Researcher: The target is a 6-carboxy-5,6,7,8-tetrahydropterin synthase from an unclassified Planctomycetota bacterium, possibly just one domain of it. The binder is a 74-residue minibinder.

Target: MFELTHRLEFSAAHRLHAESLSDEENARLYGPCNRLHGHNYVLDVTVRGPIDPTTGMVMDLNVLAGLMRARVFDELDHRNLEQDVPWLAGTITTAENVAAVIWERLAPELEGRLQRVRLFESASNFVEYYGP

Starting binder: MVVFRDPDGDTFEVDREVFEEDRAFHLSVLNAFAGLRRRVDGDDLVFEFADPADAESYADFFEVFYGEPERHRR

Where is the site?

Modeller: It spans target strand residues S11 to A13 and L36 to N40, loop residues R35 and H78 to N80, and helix residues Q83 and D84. The binder meets it with its second and third helices and nearby loops. All structures and outcomes here are computed, with no laboratory measurement behind them. Each mutant is compared with the template, meaning the best design so far, and every swap is in the binder.

Researcher: Would F25I outcompete the starting design for the target?

Modeller: No, it is predicted to lose. F25, in the second helix, lies against target A12, A13, H78 and R79. With isoleucine, the binder has no reliable placement. A shorter, branched side chain probably cannot cover the surface that the flat ring does.

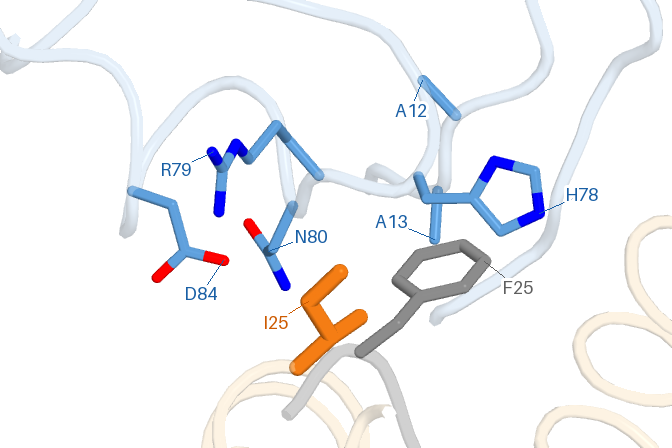
F25I near target A12, A13, H78 and R79, with the old side chain gray, the new one orange and target residues blue. Only one of the repeated predictions is pictured each time, with dashes for its possible hydrogen bonds; the text goes by what most predictions agree on, which may be fewer bonds.

Researcher: Do A32S and D41E together make a weaker binder?

Modeller: No, a stronger one, by prediction. A32, in the second helix, has no lasting contact with the target, while serine grazes target L36 and N80. Position 41, in the third strand, makes no stable contact as either acid. A small hydroxyl may suit the polar edge by N80, but the contacts explain little and neither swap can take sole credit. Both enter the template.

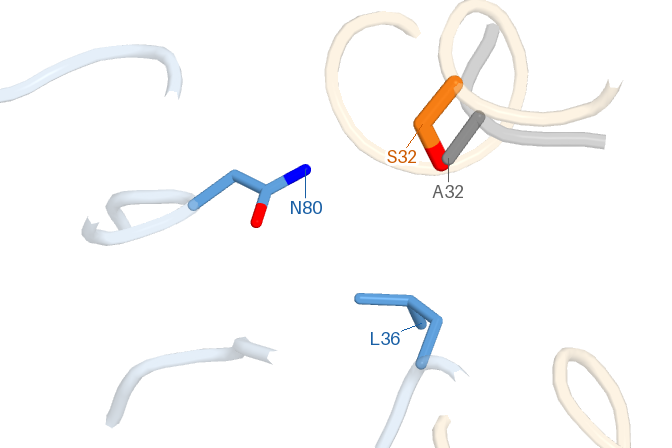
A32S beside target L36 and N80.

Researcher: Is F12I likely to strengthen binding?

Modeller: No, the predicted effect is about neutral. The binder's position 12 is in its second strand, and neither hydrophobic side chain engages the target, which fits the result. The template keeps F12.

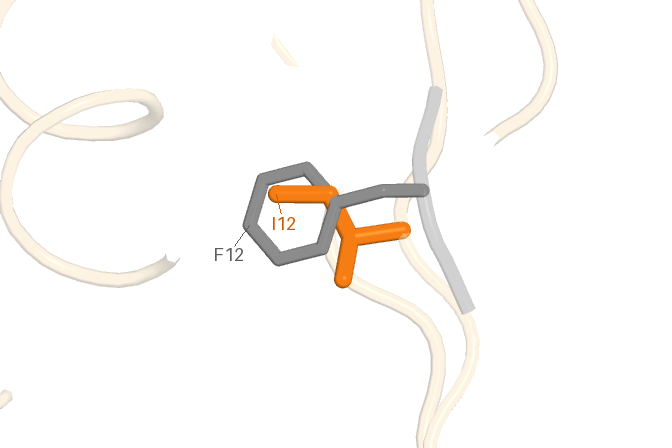
F12I, with no target residue close enough to draw.

Researcher: Would F25L with V64S outcompete the template?

Modeller: No, it is predicted to lose badly. Leucine replaces the ring resting on target A12, A13, H78 and R79. Serine replaces a third-helix valine that only brushes target G38 and N40. Both swaps reduce nonpolar surface, and the binder no longer settles in a clear position. This pair alone cannot show which is responsible.

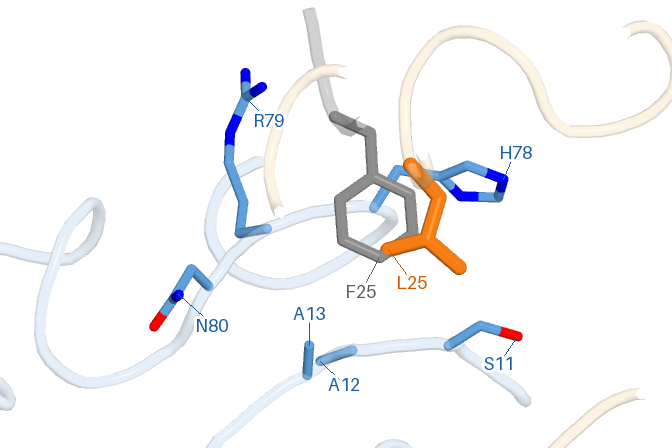
F25L near target S11, A12, A13, H78 and R79.

Researcher: Does F25L by itself weaken binding?

Modeller: Yes, predicted binding is much weaker. The binding mode again becomes uncertain, so this swap is enough without V64S. Leucine and isoleucine are both hydrophobic, yet neither stands in for F25. I infer that size and flatness matter, since a ring can lie against the target's histidine and arginine while reaching its alanines.

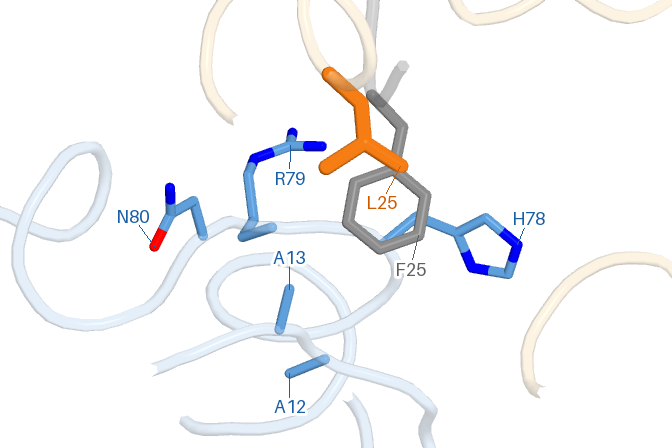
F25L near target A12, A13, H78, R79 and N80.

Researcher: Is F25L with F65M likely to strengthen binding?

Modeller: No, it is expected to weaken it greatly. F65, in the third helix, covers target S11, A12 and G38 to N40. With flexible methionine there and leucine at 25, no convincing complex emerges. Since F25L is so damaging alone, this shows only that F65M does not rescue it.

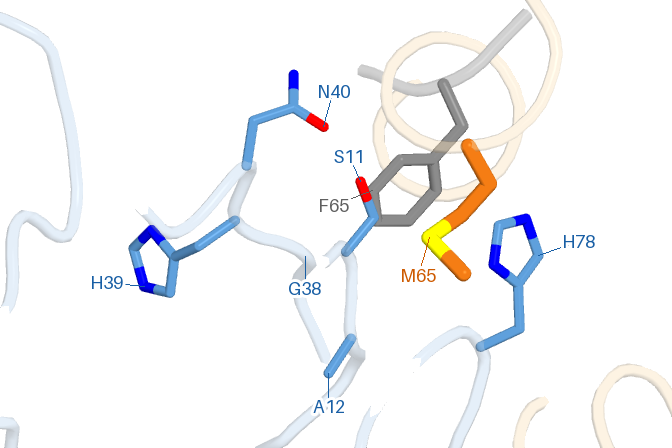
F65M near target S11, A12, G38, H39 and N40.

Researcher: Would F25L with V64R beat the template?

Modeller: No, the prediction puts it far behind. Arginine brings a long, charged side chain to where valine lightly meets target G38 and N40, but the binder's placement stays unresolved. Losing the F25 ring could account for that, so arginine's own effect is unknown.

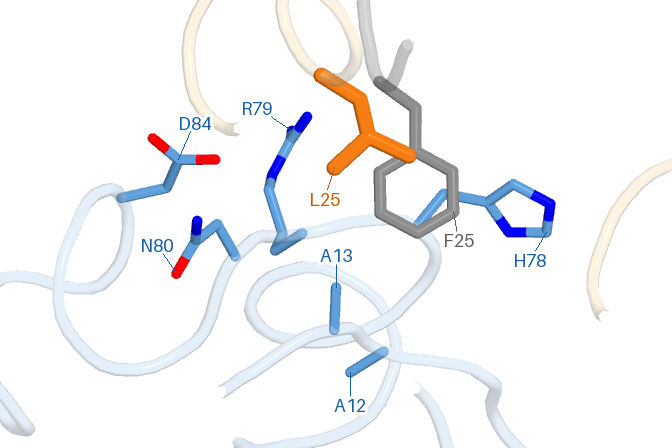
F25L near target A12, A13, H78, R79 and D84.

Researcher: Does V29M make this a weaker binder?

Modeller: Yes, much weaker in the prediction. V29 sits one helical turn from F25 and rests on target L36. Methionine is also nonpolar, but leaves the binder without a well-defined fit. The space may be too tight for its longer chain. The template keeps valine.

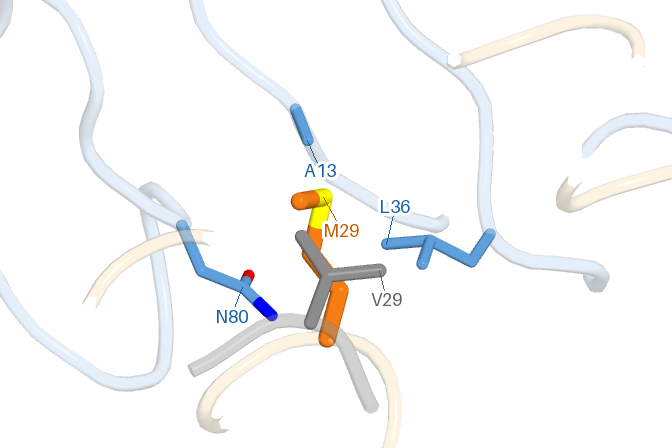
V29M near target A13, L36 and N80.

Researcher: Is S57D likely to strengthen binding?

Modeller: Yes, it is predicted to. S57, in the third helix, only skims target R35 and L36. Aspartate presses against R35 and forms a salt bridge with it. The binder's D54 pairs with that arginine in the starting design, and another negative charge one turn along plausibly helps hold it. D57 joins the template.

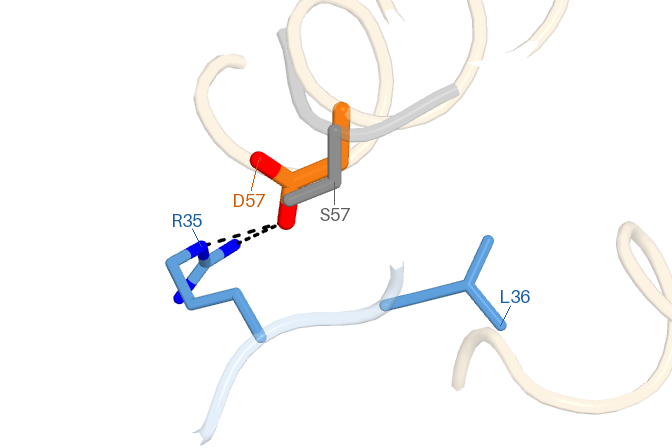
S57D beside target R35 and L36.

Researcher: Would H26S with D57S outcompete this template?

Modeller: No, it is expected to lose heavily. Going back to serine at 57 removes the charge that pairs with target R35, while H26, in the second helix, has no persistent target contact. The complex becomes poorly defined. Earlier templates dock with S57, so H26S may contribute too, though the contacts do not show how.

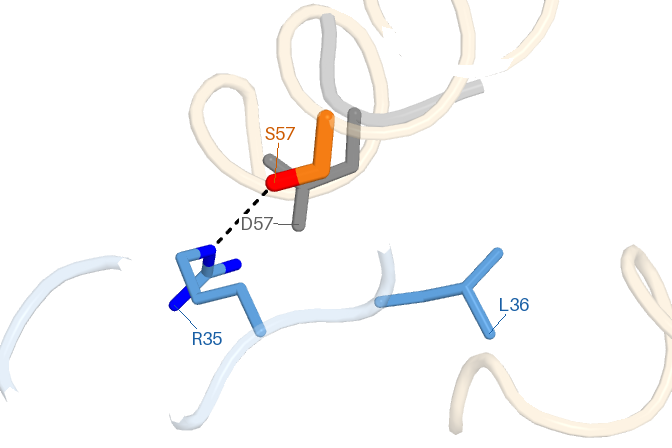
D57S beside target R35 and L36.

Researcher: Do F25E and V64L together weaken binding?

Modeller: Yes, the predicted loss is large. Leucine adds bulk near target G38 and N40, and glutamate replaces the ring at 25. An acid could in principle pair with target R79, but no dependable arrangement appears. Glutamate probably covers target A12 and A13 poorly and is costly to bury, although the two swaps cannot be separated.

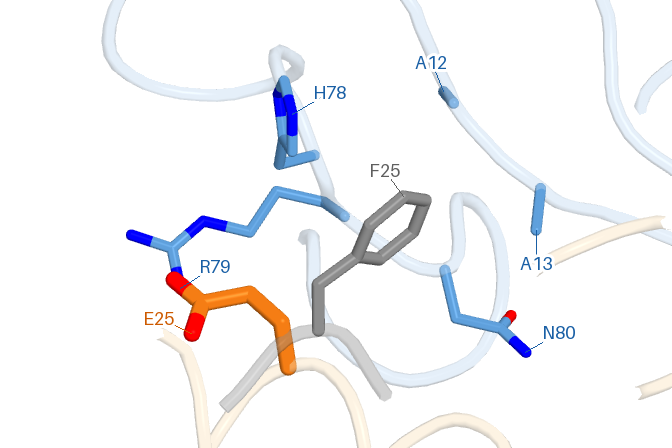
F25E near target A12, A13, H78 and R79.

Researcher: Is D22E with S28Q likely to strengthen binding?

Modeller: No, it is predicted to weaken it sharply. D22, in a loop, touches and hydrogen-bonds to target H78. S28, in the second helix, hydrogen-bonds to target D84. Both replacements stay polar but are longer, and the binder loses its defined position. Hydrogen bonds depend on distance and angle, so either side chain may overshoot its partner.

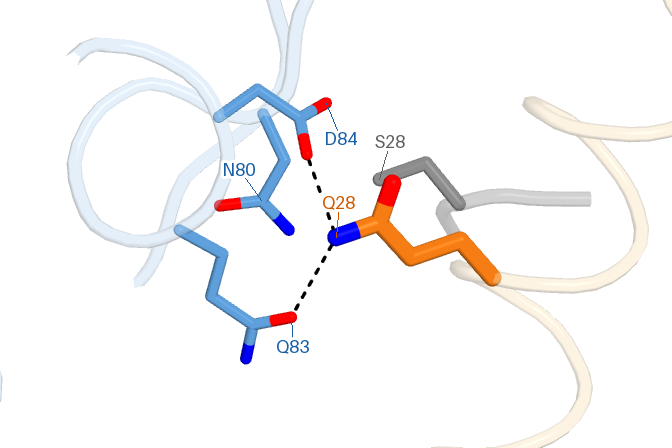
S28Q near target N80, Q83 and D84.

Researcher: Would F25M with S32K outcompete the template?

Modeller: No, it is predicted to fall well short. Methionine lacks the flat face that F25 offers target H78 and R79. Lysine puts length and charge where serine just reaches target L36 and N80. Where the binder sits becomes unclear. That fits a need for the ring, but S32K may share the blame.

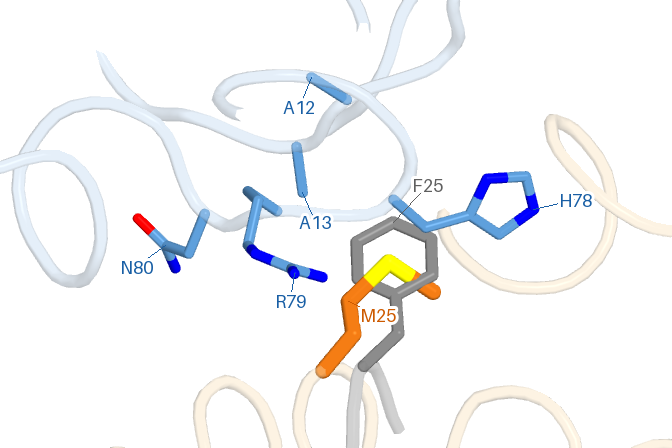
F25M near target A12, A13, H78, R79 and N80.

Researcher: Do F61M and F65I together make a weaker binder?

Modeller: No, a far stronger one, according to the prediction. Both positions are in the third helix. F61 lies on target A13 and L36, whereas methionine lies on L36 and H37. F65 covers target S11 and G38 to N40, whereas isoleucine meets S11, A12 and H78.

The neighbours adjust as well. Binder V29 now reaches target N80, V64 rests on target H39, and Y66 hydrogen-bonds to target H78. Binder D22 gives up its hydrogen bond to H78, and F25 loses touch with target A12. Slimmer nonpolar side chains may let the helix seat better, though the credit belongs to the pair. Both swaps go into the template.

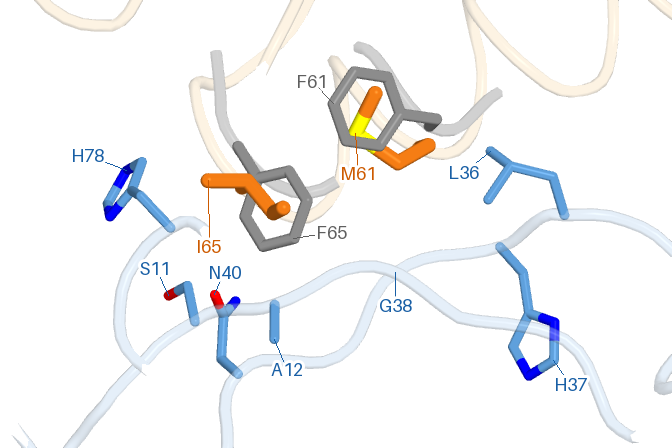
F65I and F61M near target S11, A12, L36, H37 and H78.

Researcher: Is S28K with V64T likely to strengthen binding?

Modeller: No, predicted binding drops steeply. Lysine turns the hydrogen bond from S28 to target D84 into a salt bridge. Threonine keeps valine's contact with target H39 and its backbone hydrogen bond to N40, and also touches G38. These contacts look favorable and do not explain the loss. The binder does shift on the target, perhaps to make room for lysine, so a new salt bridge need not mean a better overall fit. The template keeps S28 and V64.

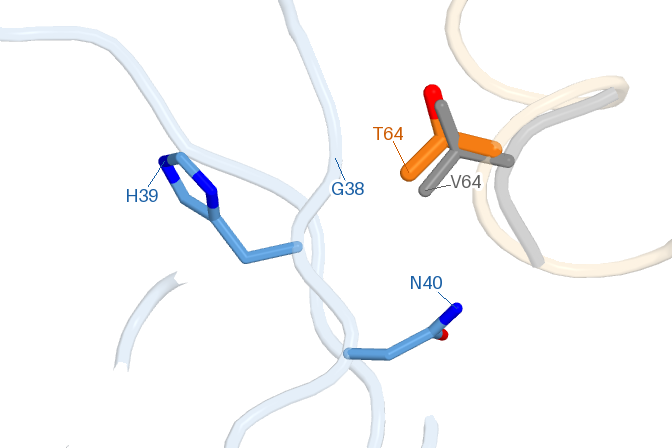
V64T beside target G38, H39 and N40.

Researcher: Would M61K outcompete the template?

Modeller: No, it is expected to lose by a wide margin. M61 nestles against target L36 and H37, and with lysine no trustworthy placement remains. Both phenylalanine and methionine support docking here, so the likely problem is a positive charge on a nonpolar contact, close to target R35.

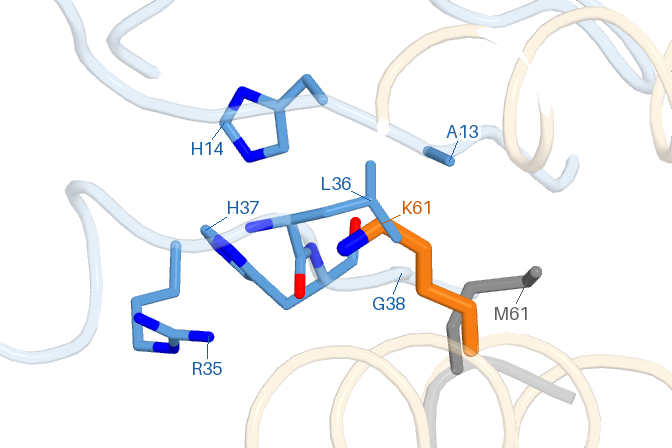
M61K laid onto the earlier design's pose, near target R35, L36 and H37.

Researcher: Do F25A and V29A together weaken binding?

Modeller: Yes, severely, by prediction. In this template F25 contacts target A13, H78 and R79, and V29 contacts target L36 and N80. With alanine at both, the docking is uncertain. Methyl groups probably leave too little of the second helix against the target, though I cannot divide the loss between them.

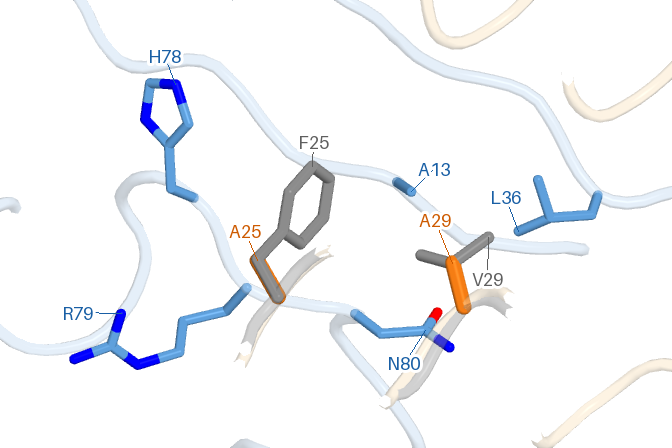
F25A and V29A laid onto the earlier design's pose, near target A13, L36, H78, R79 and N80.

Researcher: Is A53N likely to strengthen binding?

Modeller: No, predicted binding is essentially unchanged. Position 53, in the third helix, only grazes target R35 as either alanine or asparagine. The neutral amide adds no evident interaction, so the template keeps alanine.

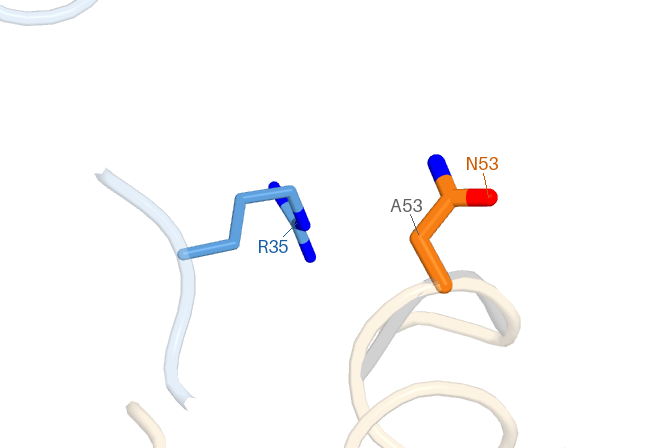
A53N beside target R35.

Researcher: Which design is best overall?

Modeller: The one carrying A32S, D41E, S57D, F61M and F65I. It is predicted to bind far better than the start, with a confidently modelled interface.

Final binder: MVVFRDPDGDTFEVDREVFEEDRAFHLSVLNSFAGLRRRVEGDDLVFEFADPADAEDYADMFEVIYGEPERHRR

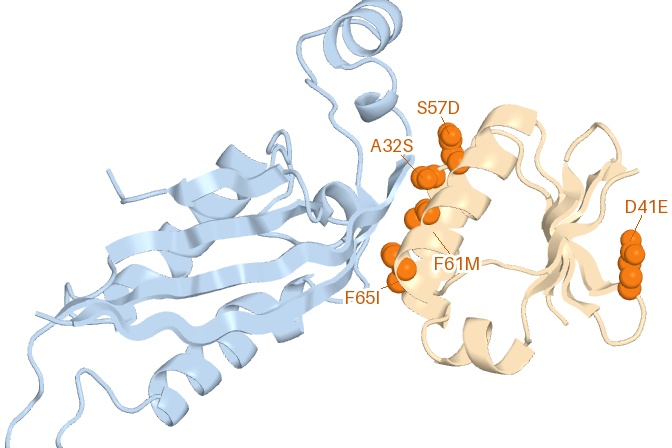
The whole final complex, with the target pale blue, the binder pale orange and side chains that differ from the start as orange spheres.

Researcher: What does this target want from a binder?

Modeller: The predictions favor a nonpolar centre with closely fitted side chains. The binder's F25 supplies an aromatic face for target A13, H78 and R79. Compact V29 and the loop residue F33 meet target L36. On the third helix, methionine at 61 and isoleucine at 65 are together preferred to two phenylalanines, while V64 rests on target H39 and bonds to N40 through the backbone.

Around that centre, they favor acids at 54 and 57 for target R35, a short hydrogen-bonding serine at 28 for target D84, and D22 and Y66 against target H78. S32 and E41 are supported only as a pair, and positions 12 and 53 tolerate the swaps tried.

The predictions argue against trading the ring at 25 for an aliphatic chain, lengthening 29 to methionine, or putting a positive charge at 61. Longer side chains at 28 also look risky, although that evidence comes only from double mutants.